The site on this N-formylglutamate amidohydrolase poses a problem of polar chemistry. A helix, a short strand and the neighboring loops present aspartates and exposed backbone groups among a few nonpolar side chains, and a binder has to compensate for the water it displaces from them. The binder here is a nanobody, examined as a ranked series of variants. All structures and outcomes come from computational assessment of the interface, and none from experiment.

Target sequence: MTEHPIVLNPEGRFPGLIVVDHAGTSTPLRFGGLGLAEHWHDTHHFCDLGVAPLARALAERLDAPVILGTVSRLVIDLNRWLDDPRSILTHAEGRLIPGNLSLSDARRKTRQDQIFWPYHATITQLWTRIAARHVDPIFFALHSCTRDFDGQRRPWDGGTIWNESPRLAHALLDALGPSGDLAFGDNQPYSGRDGVYTLDRHTWGSGHRACGFEVSNDLLKTEQGQANWSARLGGALASLAGAELHL

Starting nanobody: EVQLLESGGGEVQPGGSLRLSCAASGFTFSSHQMSWYRQAPGKQREWVSTIRLAGGTQYAESVKGRFTISRDNAKNTLYLQMSSLRAEDTAVYYCATPELYRSNVRNPEYYDYWGQGTLVTVKP

In silico complex, binder last:
Amino acid sequence: MTEHPIVLNPEGRFPGLIVVDHAGTSTPLRFGGLGLAEHWHDTHHFCDLGVAPLARALAERLDAPVILGTVSRLVIDLNRWLDDPRSILTHAEGRLIPGNLSLSDARRKTRQDQIFWPYHATITQLWTRIAARHVDPIFFALHSCTRDFDGQRRPWDGGTIWNESPRLAHALLDALGPSGDLAFGDNQPYSGRDGVYTLDRHTWGSGHRACGFEVSNDLLKTEQGQANWSARLGGALASLAGAELHL
Amino acid sequence: EVQLLESGGGEVQPGGSLRLSCAASGFTFSSHQMSWYRQAPGKQREWVSTIRLAGGTQYAESVKGRFTISRDNAKNTLYLQMSSLRAEDTAVYYCATPELYRSNVRNPEYYDYWGQGTLVTVKP
């Protein structure tokens, strides 16, 4: 039984694709619900909080194709290599994830075949069409992250994530920079330089514009916060798409 | 650790030109927005110009059209090309950068690292 991603605006006119690896909150019963207590559903370990409604708002504002993961990152992380021990976490902040302990190779392969590969195949199919139609298309990976981590308050309101090329990430920061009184990171708090599966898998060596961006999830708790960030990111992405159209 | 070293200041006649440089080390230069500030004798430090990561620029109204900010990421160097210089441009010029990328470039409290400055004197 395959767990398909959600695809929004597949024929959208935005010259790019938005992917949202960690939007999902599903824990399908065939994986035992992971054995998690209810409080896990409100944590950043479970999904990127607030990112799904932000992505839906961006799809509408930009008329952009968007692909959303549907299954919780605790079942399998769509943004990690399959041989990474963190592909299926057994612990988060020292606490056990019971449904992930002692998984057989067959059970791991089931999650990969039913969740991981269908998600990335959907990206490949749609991205191949979009990239064929545009000179300098945008591949954009949307995330959120926690403001408070390990007892420390992070100073960033948002930050870029990139590995092969900073080109889109830096152009995005330039486009975001005049807005408000905000602080941004460049590969902060999480760096893409150690590899980020989704960006690297789909764009490495292509020369296309690619980056991720994470918003501090405290800024996405309310509809107004989500609307503010959809306007902010949407405006920046639209201006960068206009630069491509100028060619 | 972080070092910013300005050079290129000097004396010039009104209408003249100078090019300031700021050599940077101890951080990933290409990941930082860079700014020029200046301080005239007896005055507060004032923002002059900012260049962002992909080359986006902003200028104070008093210098628009006369000053050009640029960067060379391969050489870790920030520049300020000044032309049509006026007496009121006389100041110590500083390069500065914040640790965090800041949308508000005009707040000097956001700048964590400053150079020692280079003096520009435009003669009467």

Numbering is sequential along each chain and follows no antibody scheme. In the starting model, the binder's CDR2 directs backbone hydrogen bonds at target D174 on the helix. CDR3 lies along the target loop and strand from S179 to F184, and CDR1 reaches target D186. Each design is compared with its parent, the best design up to that point.

L100I/S103D, in CDR3, gives a poorer predicted binder. In the parent, binder L100 rests against target P155, W156 and A183, while binder S103 hydrogen bonds to the backbone of target S179, G180, D181 and L182. The variant cannot be placed reliably on the target, so its contacts are unknown. A carboxylate may be ill suited to a loop bearing backbone carbonyls and an aspartate, but the branching of isoleucine could also matter, and the two effects cannot be separated.

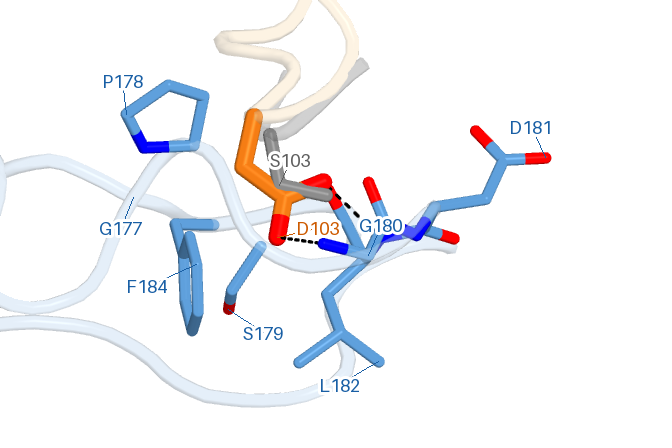
S103D is shown with the target segment from G177 to L182 and F184, with the old side chain gray, the new one orange and target residues blue. Throughout, dashed lines are the polar contacts of just the one model drawn; the discussion ignores those that don't recur across predictions.

L53Y, in CDR2, is computed to be strongly unfavorable. The parent's leucine lies against target H170 and D186, and its backbone hydrogen bonds to target D174. No dependable model of the tyrosine complex emerges. Plausibly the longer, rigid ring cannot fit beside the helix without displacing that backbone.

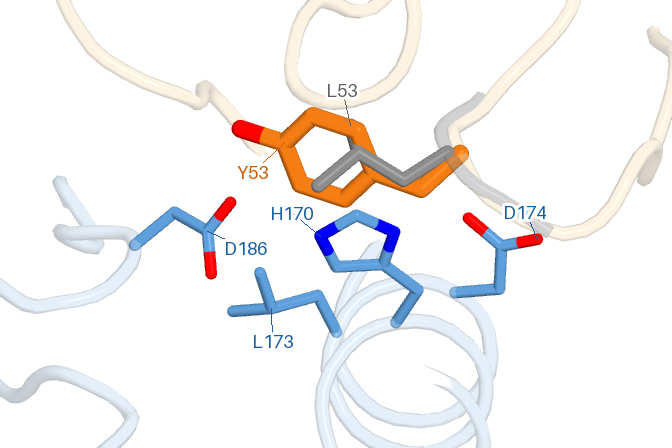
L53Y is shown with target H170, L173, D174 and D186.

With R52S, the nanobody is expected to be a much weaker binder. Binder R52 lies across target D174 and G177 and hydrogen bonds to the G177 backbone. Serine is probably too short to do the same, and nothing else changes here to compensate. This is an inference from the parent, since the variant's position on the target is uncertain.

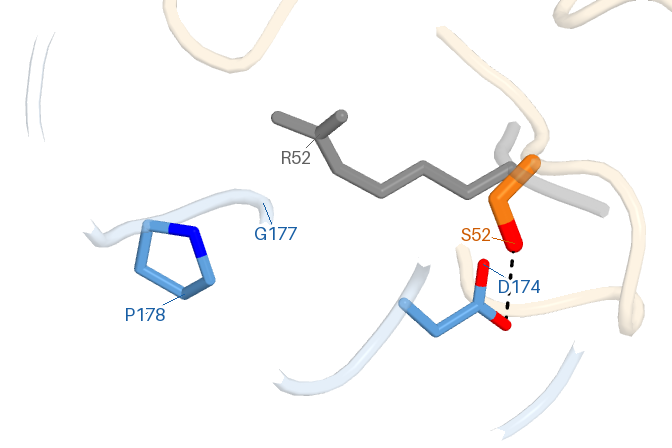
R52S is shown with target D174, G177 and P178.

A54R/Y110K brings a large predicted loss. Binder A54 sits against target H170, A171 and D174, and binder Y110 both touches and hydrogen bonds to target D181. Each change puts a positive charge near an aspartate, yet the pair yields no credible bound arrangement. Crowding at the helix or loss of the tyrosine contacts may outweigh any attraction, though neither change can be blamed individually.

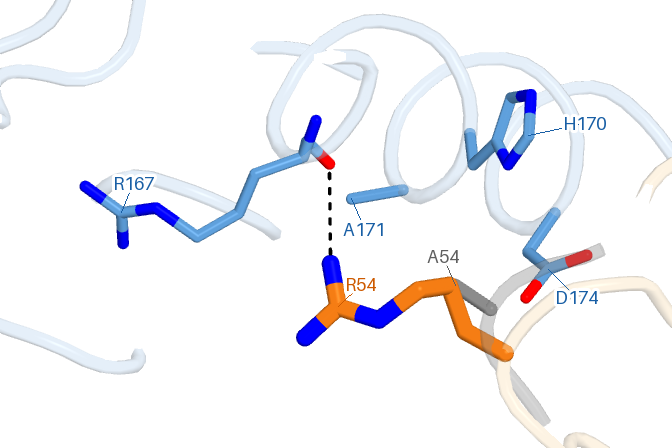
A54R is shown with target R167, H170, A171 and D174.

S103G is predicted to be deleterious. Glycine could in principle keep the main-chain hydrogen bond between binder S103 and target L182, but it lacks the hydroxyl that engages the target backbone from S179 to L182. It may also loosen CDR3. The new contacts are unresolved, but the result suggests that the hydroxyl is useful here.

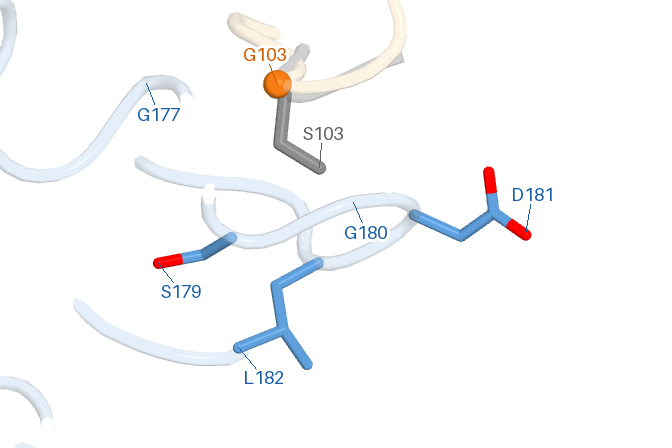
S103G is shown with target G177, S179, G180, D181 and L182.

A54H makes a far poorer predicted binder. The parent's methyl group fits closely against the target helix at H170 and A171, while the backbone of the same alanine bonds to target D174. The histidine variant has no trustworthy placement. A likely reading is that this close approach leaves too little room for a large side chain, which would also fit the design containing A54R.

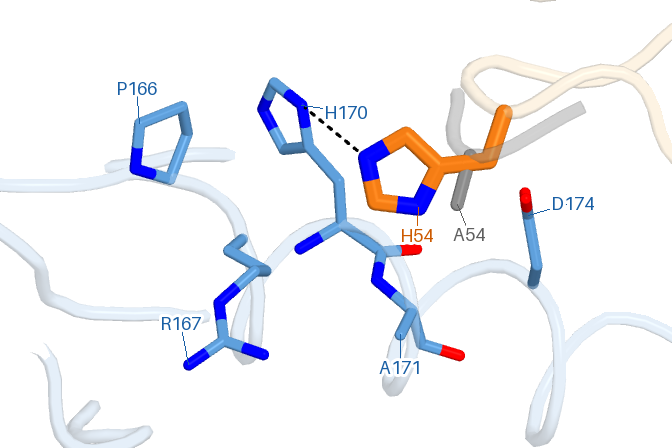
A54H is shown with target P166, R167, H170, A171 and D174.

H32L, in CDR1, is computed to be unfavorable. Binder H32 has no consistent contact with the target, and the leucine complex is too uncertain to interpret. The contacts do not explain this result.

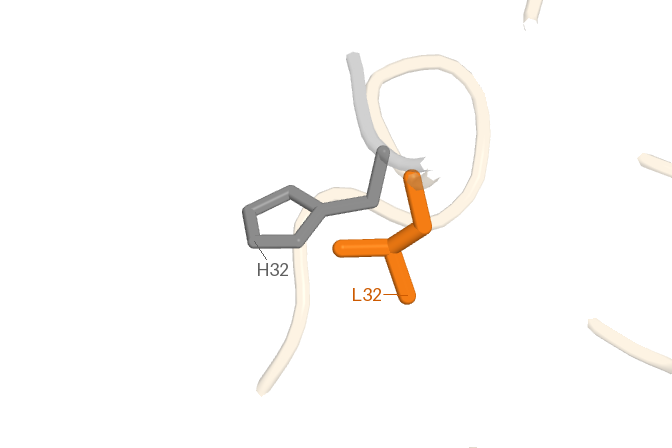
H32L is shown, with no target residue near enough to be drawn.

For L100Y, the prediction is a large loss. Binder L100 occupies a nonpolar patch formed by target P155, W156 and A183. An aromatic ring can pair well with proline or tryptophan, but tyrosine also needs more room and a partner for its hydroxyl. With no reliable structure for the variant, a mismatch of shape is only an inference, although it is compatible with the design containing L100I.

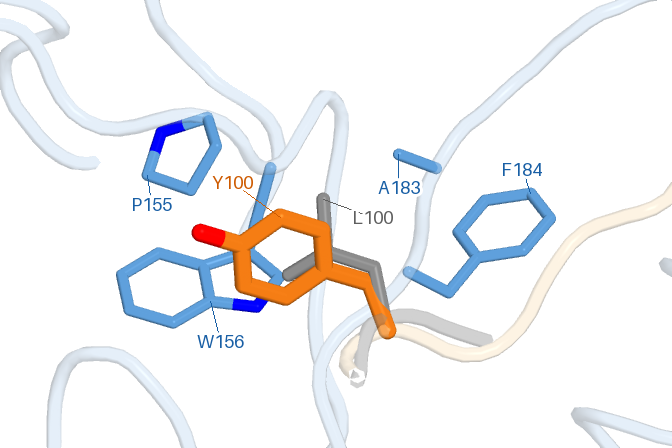
L100Y is shown with target P155, W156, A183 and F184.

S30L/R52Y is expected to give a much weaker binder. Binder S30 only grazes target H170, whereas binder R52 has its contacts with target D174 and G177 to lose. Tyrosine may be unable to follow the flexible arginine along the helix. However, the variant's binding mode is undetermined, and a cost from S30L cannot be excluded. The starting nanobody remains the parent.

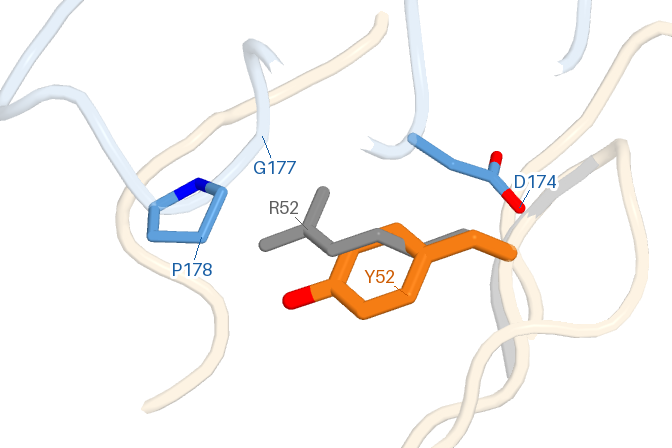
R52Y is shown with target D174, G177 and P178.

S31R, in CDR1, brings a large predicted gain. The parent's serine makes a hydrogen bond to target D186. Arginine forms a salt bridge with that aspartate and also hydrogen bonds to its backbone. Its length and positive charge appear to suit this position, letting one side chain engage both parts of the target residue. This design becomes the parent.

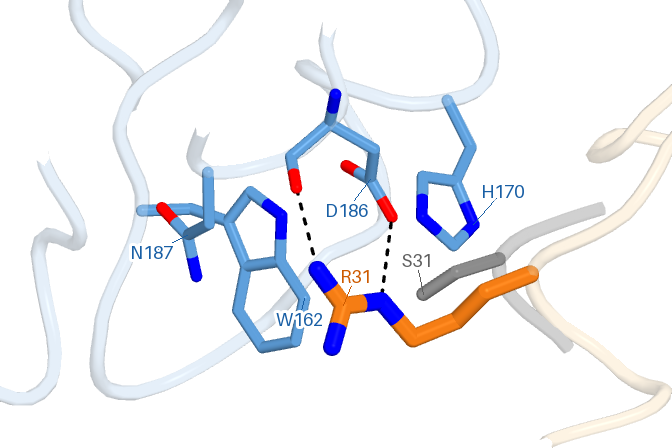
S31R is shown with target W162, H170, D186 and N187.

R31N is predicted to be strongly deleterious. It removes the binder's salt bridge to target D186, and no convincing complex is obtained. Asparagine can form hydrogen bonds, but like serine it is short and neutral. Together, these residues suggest that position 31 needs reach, charge or both, beyond simple polarity. R31 is retained.

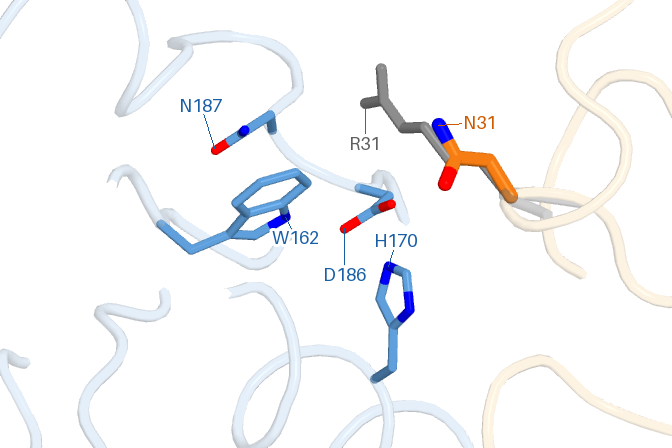
R31N is shown with target W162, H170, D186 and N187.

S103T gives a better predicted binder. Threonine preserves the serine's hydrogen bonds to the target backbone from S179 to L182, along with its contact with target G177. It also adds packing against target L182 and F184. The extra methyl group seems to fill spare room without disturbing the hydroxyl. T103 joins R31 in the parent.

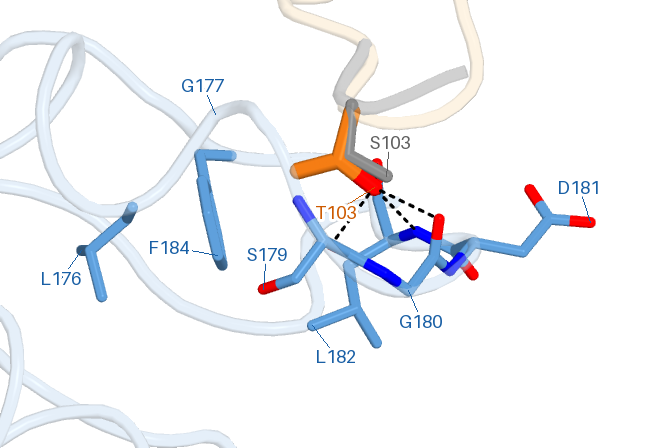
S103T is shown with target L176, G177, S179 through L182, and F184.

R52G/G56S, in CDR2, is computed to be favorable. Binder position 52 gives up its packing and hydrogen bond at target G177, and the glycine only brushes target D174. Binder S56 keeps the backbone bond to D174 and adds a side-chain hydrogen bond and packing there. Binder Y101 also gains a hydrogen bond to D174.

Fuller pairing of this target carboxylate may repay the loss of arginine, which has no such compensation in the designs containing R52S or R52Y. Glycine might also permit a loop shape that serine and tyrosine do not. Neither change is tested alone, so the credit goes to the pair, and both are carried forward.

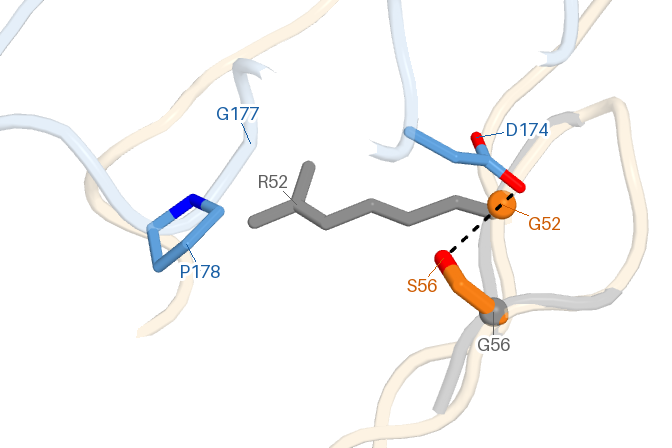
R52G/G56S is shown with target D174, G177 and P178.

With T103W, the design is expected to be a far weaker binder. Tryptophan touches target L173, D174, L176, G177, P178 and F184, but loses all of the threonine's hydrogen bonds to the target loop. Nearby, binder Y101 loses its bond to the backbone of target L173 and its contact with target G177, while binder N104 trades packing against target D181 for a hydrogen bond. The broad surface of the indole apparently cannot make up for the disrupted polar network, and T103 stays.

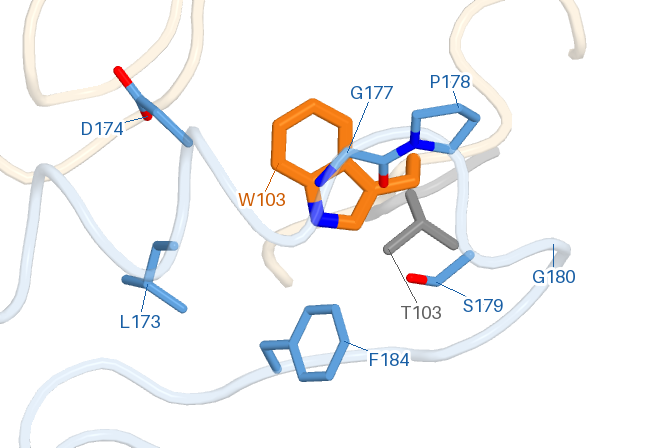
T103W is shown with target L173, D174, G177 through G180, and F184.

The best design overall carries S31R/R52G/G56S/S103T. It is a far better predicted binder than the starting nanobody, and its interface is modelled with confidence.

Final nanobody: EVQLLESGGGEVQPGGSLRLSCAASGFTFSRHQMSWYRQAPGKQREWVSTIGLAGSTQYAESVKGRFTISRDNAKNTLYLQMSSLRAEDTAVYYCATPELYRTNVRNPEYYDYWGQGTLVTVKP

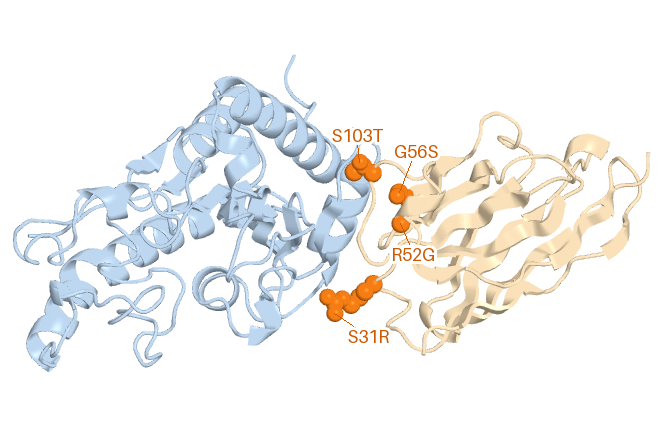
The whole final complex is shown with the target pale blue, the binder pale orange and the side chains that differ from the start as orange spheres.

The predictions favor a binder that meets this target at three polar anchors. At target D186, they favor a long, positive side chain at binder position 31, with arginine well ahead of serine or asparagine. At target D174, they favor backbone hydrogen bonds from binder residues 53 to 56, supplemented by the side chains of S56 and Y101, with S56 supported only in combination with G52. At the target loop from S179 to L182, they favor a small hydroxyl-bearing residue at binder position 103, preferably threonine.

Around these anchors, the preferred packing comes from modest aliphatic side chains: binder L53 and A54 against the helix, and L100 against target P155, W156 and A183. Binder Y101 also pairs its backbone with target F184, and binder Y110 bonds to target D181, although neither tyrosine is varied on its own. The predictions argue against aromatic bulk at binder positions 53, 54, 100 and 103, against removing the hydroxyl at 103, and against H32L or R52S as single changes. Positive charge placed near an aspartate is not sufficient for a predicted gain, and it is favored where the side chain can reach its partner while leaving the backbone hydrogen bonds intact.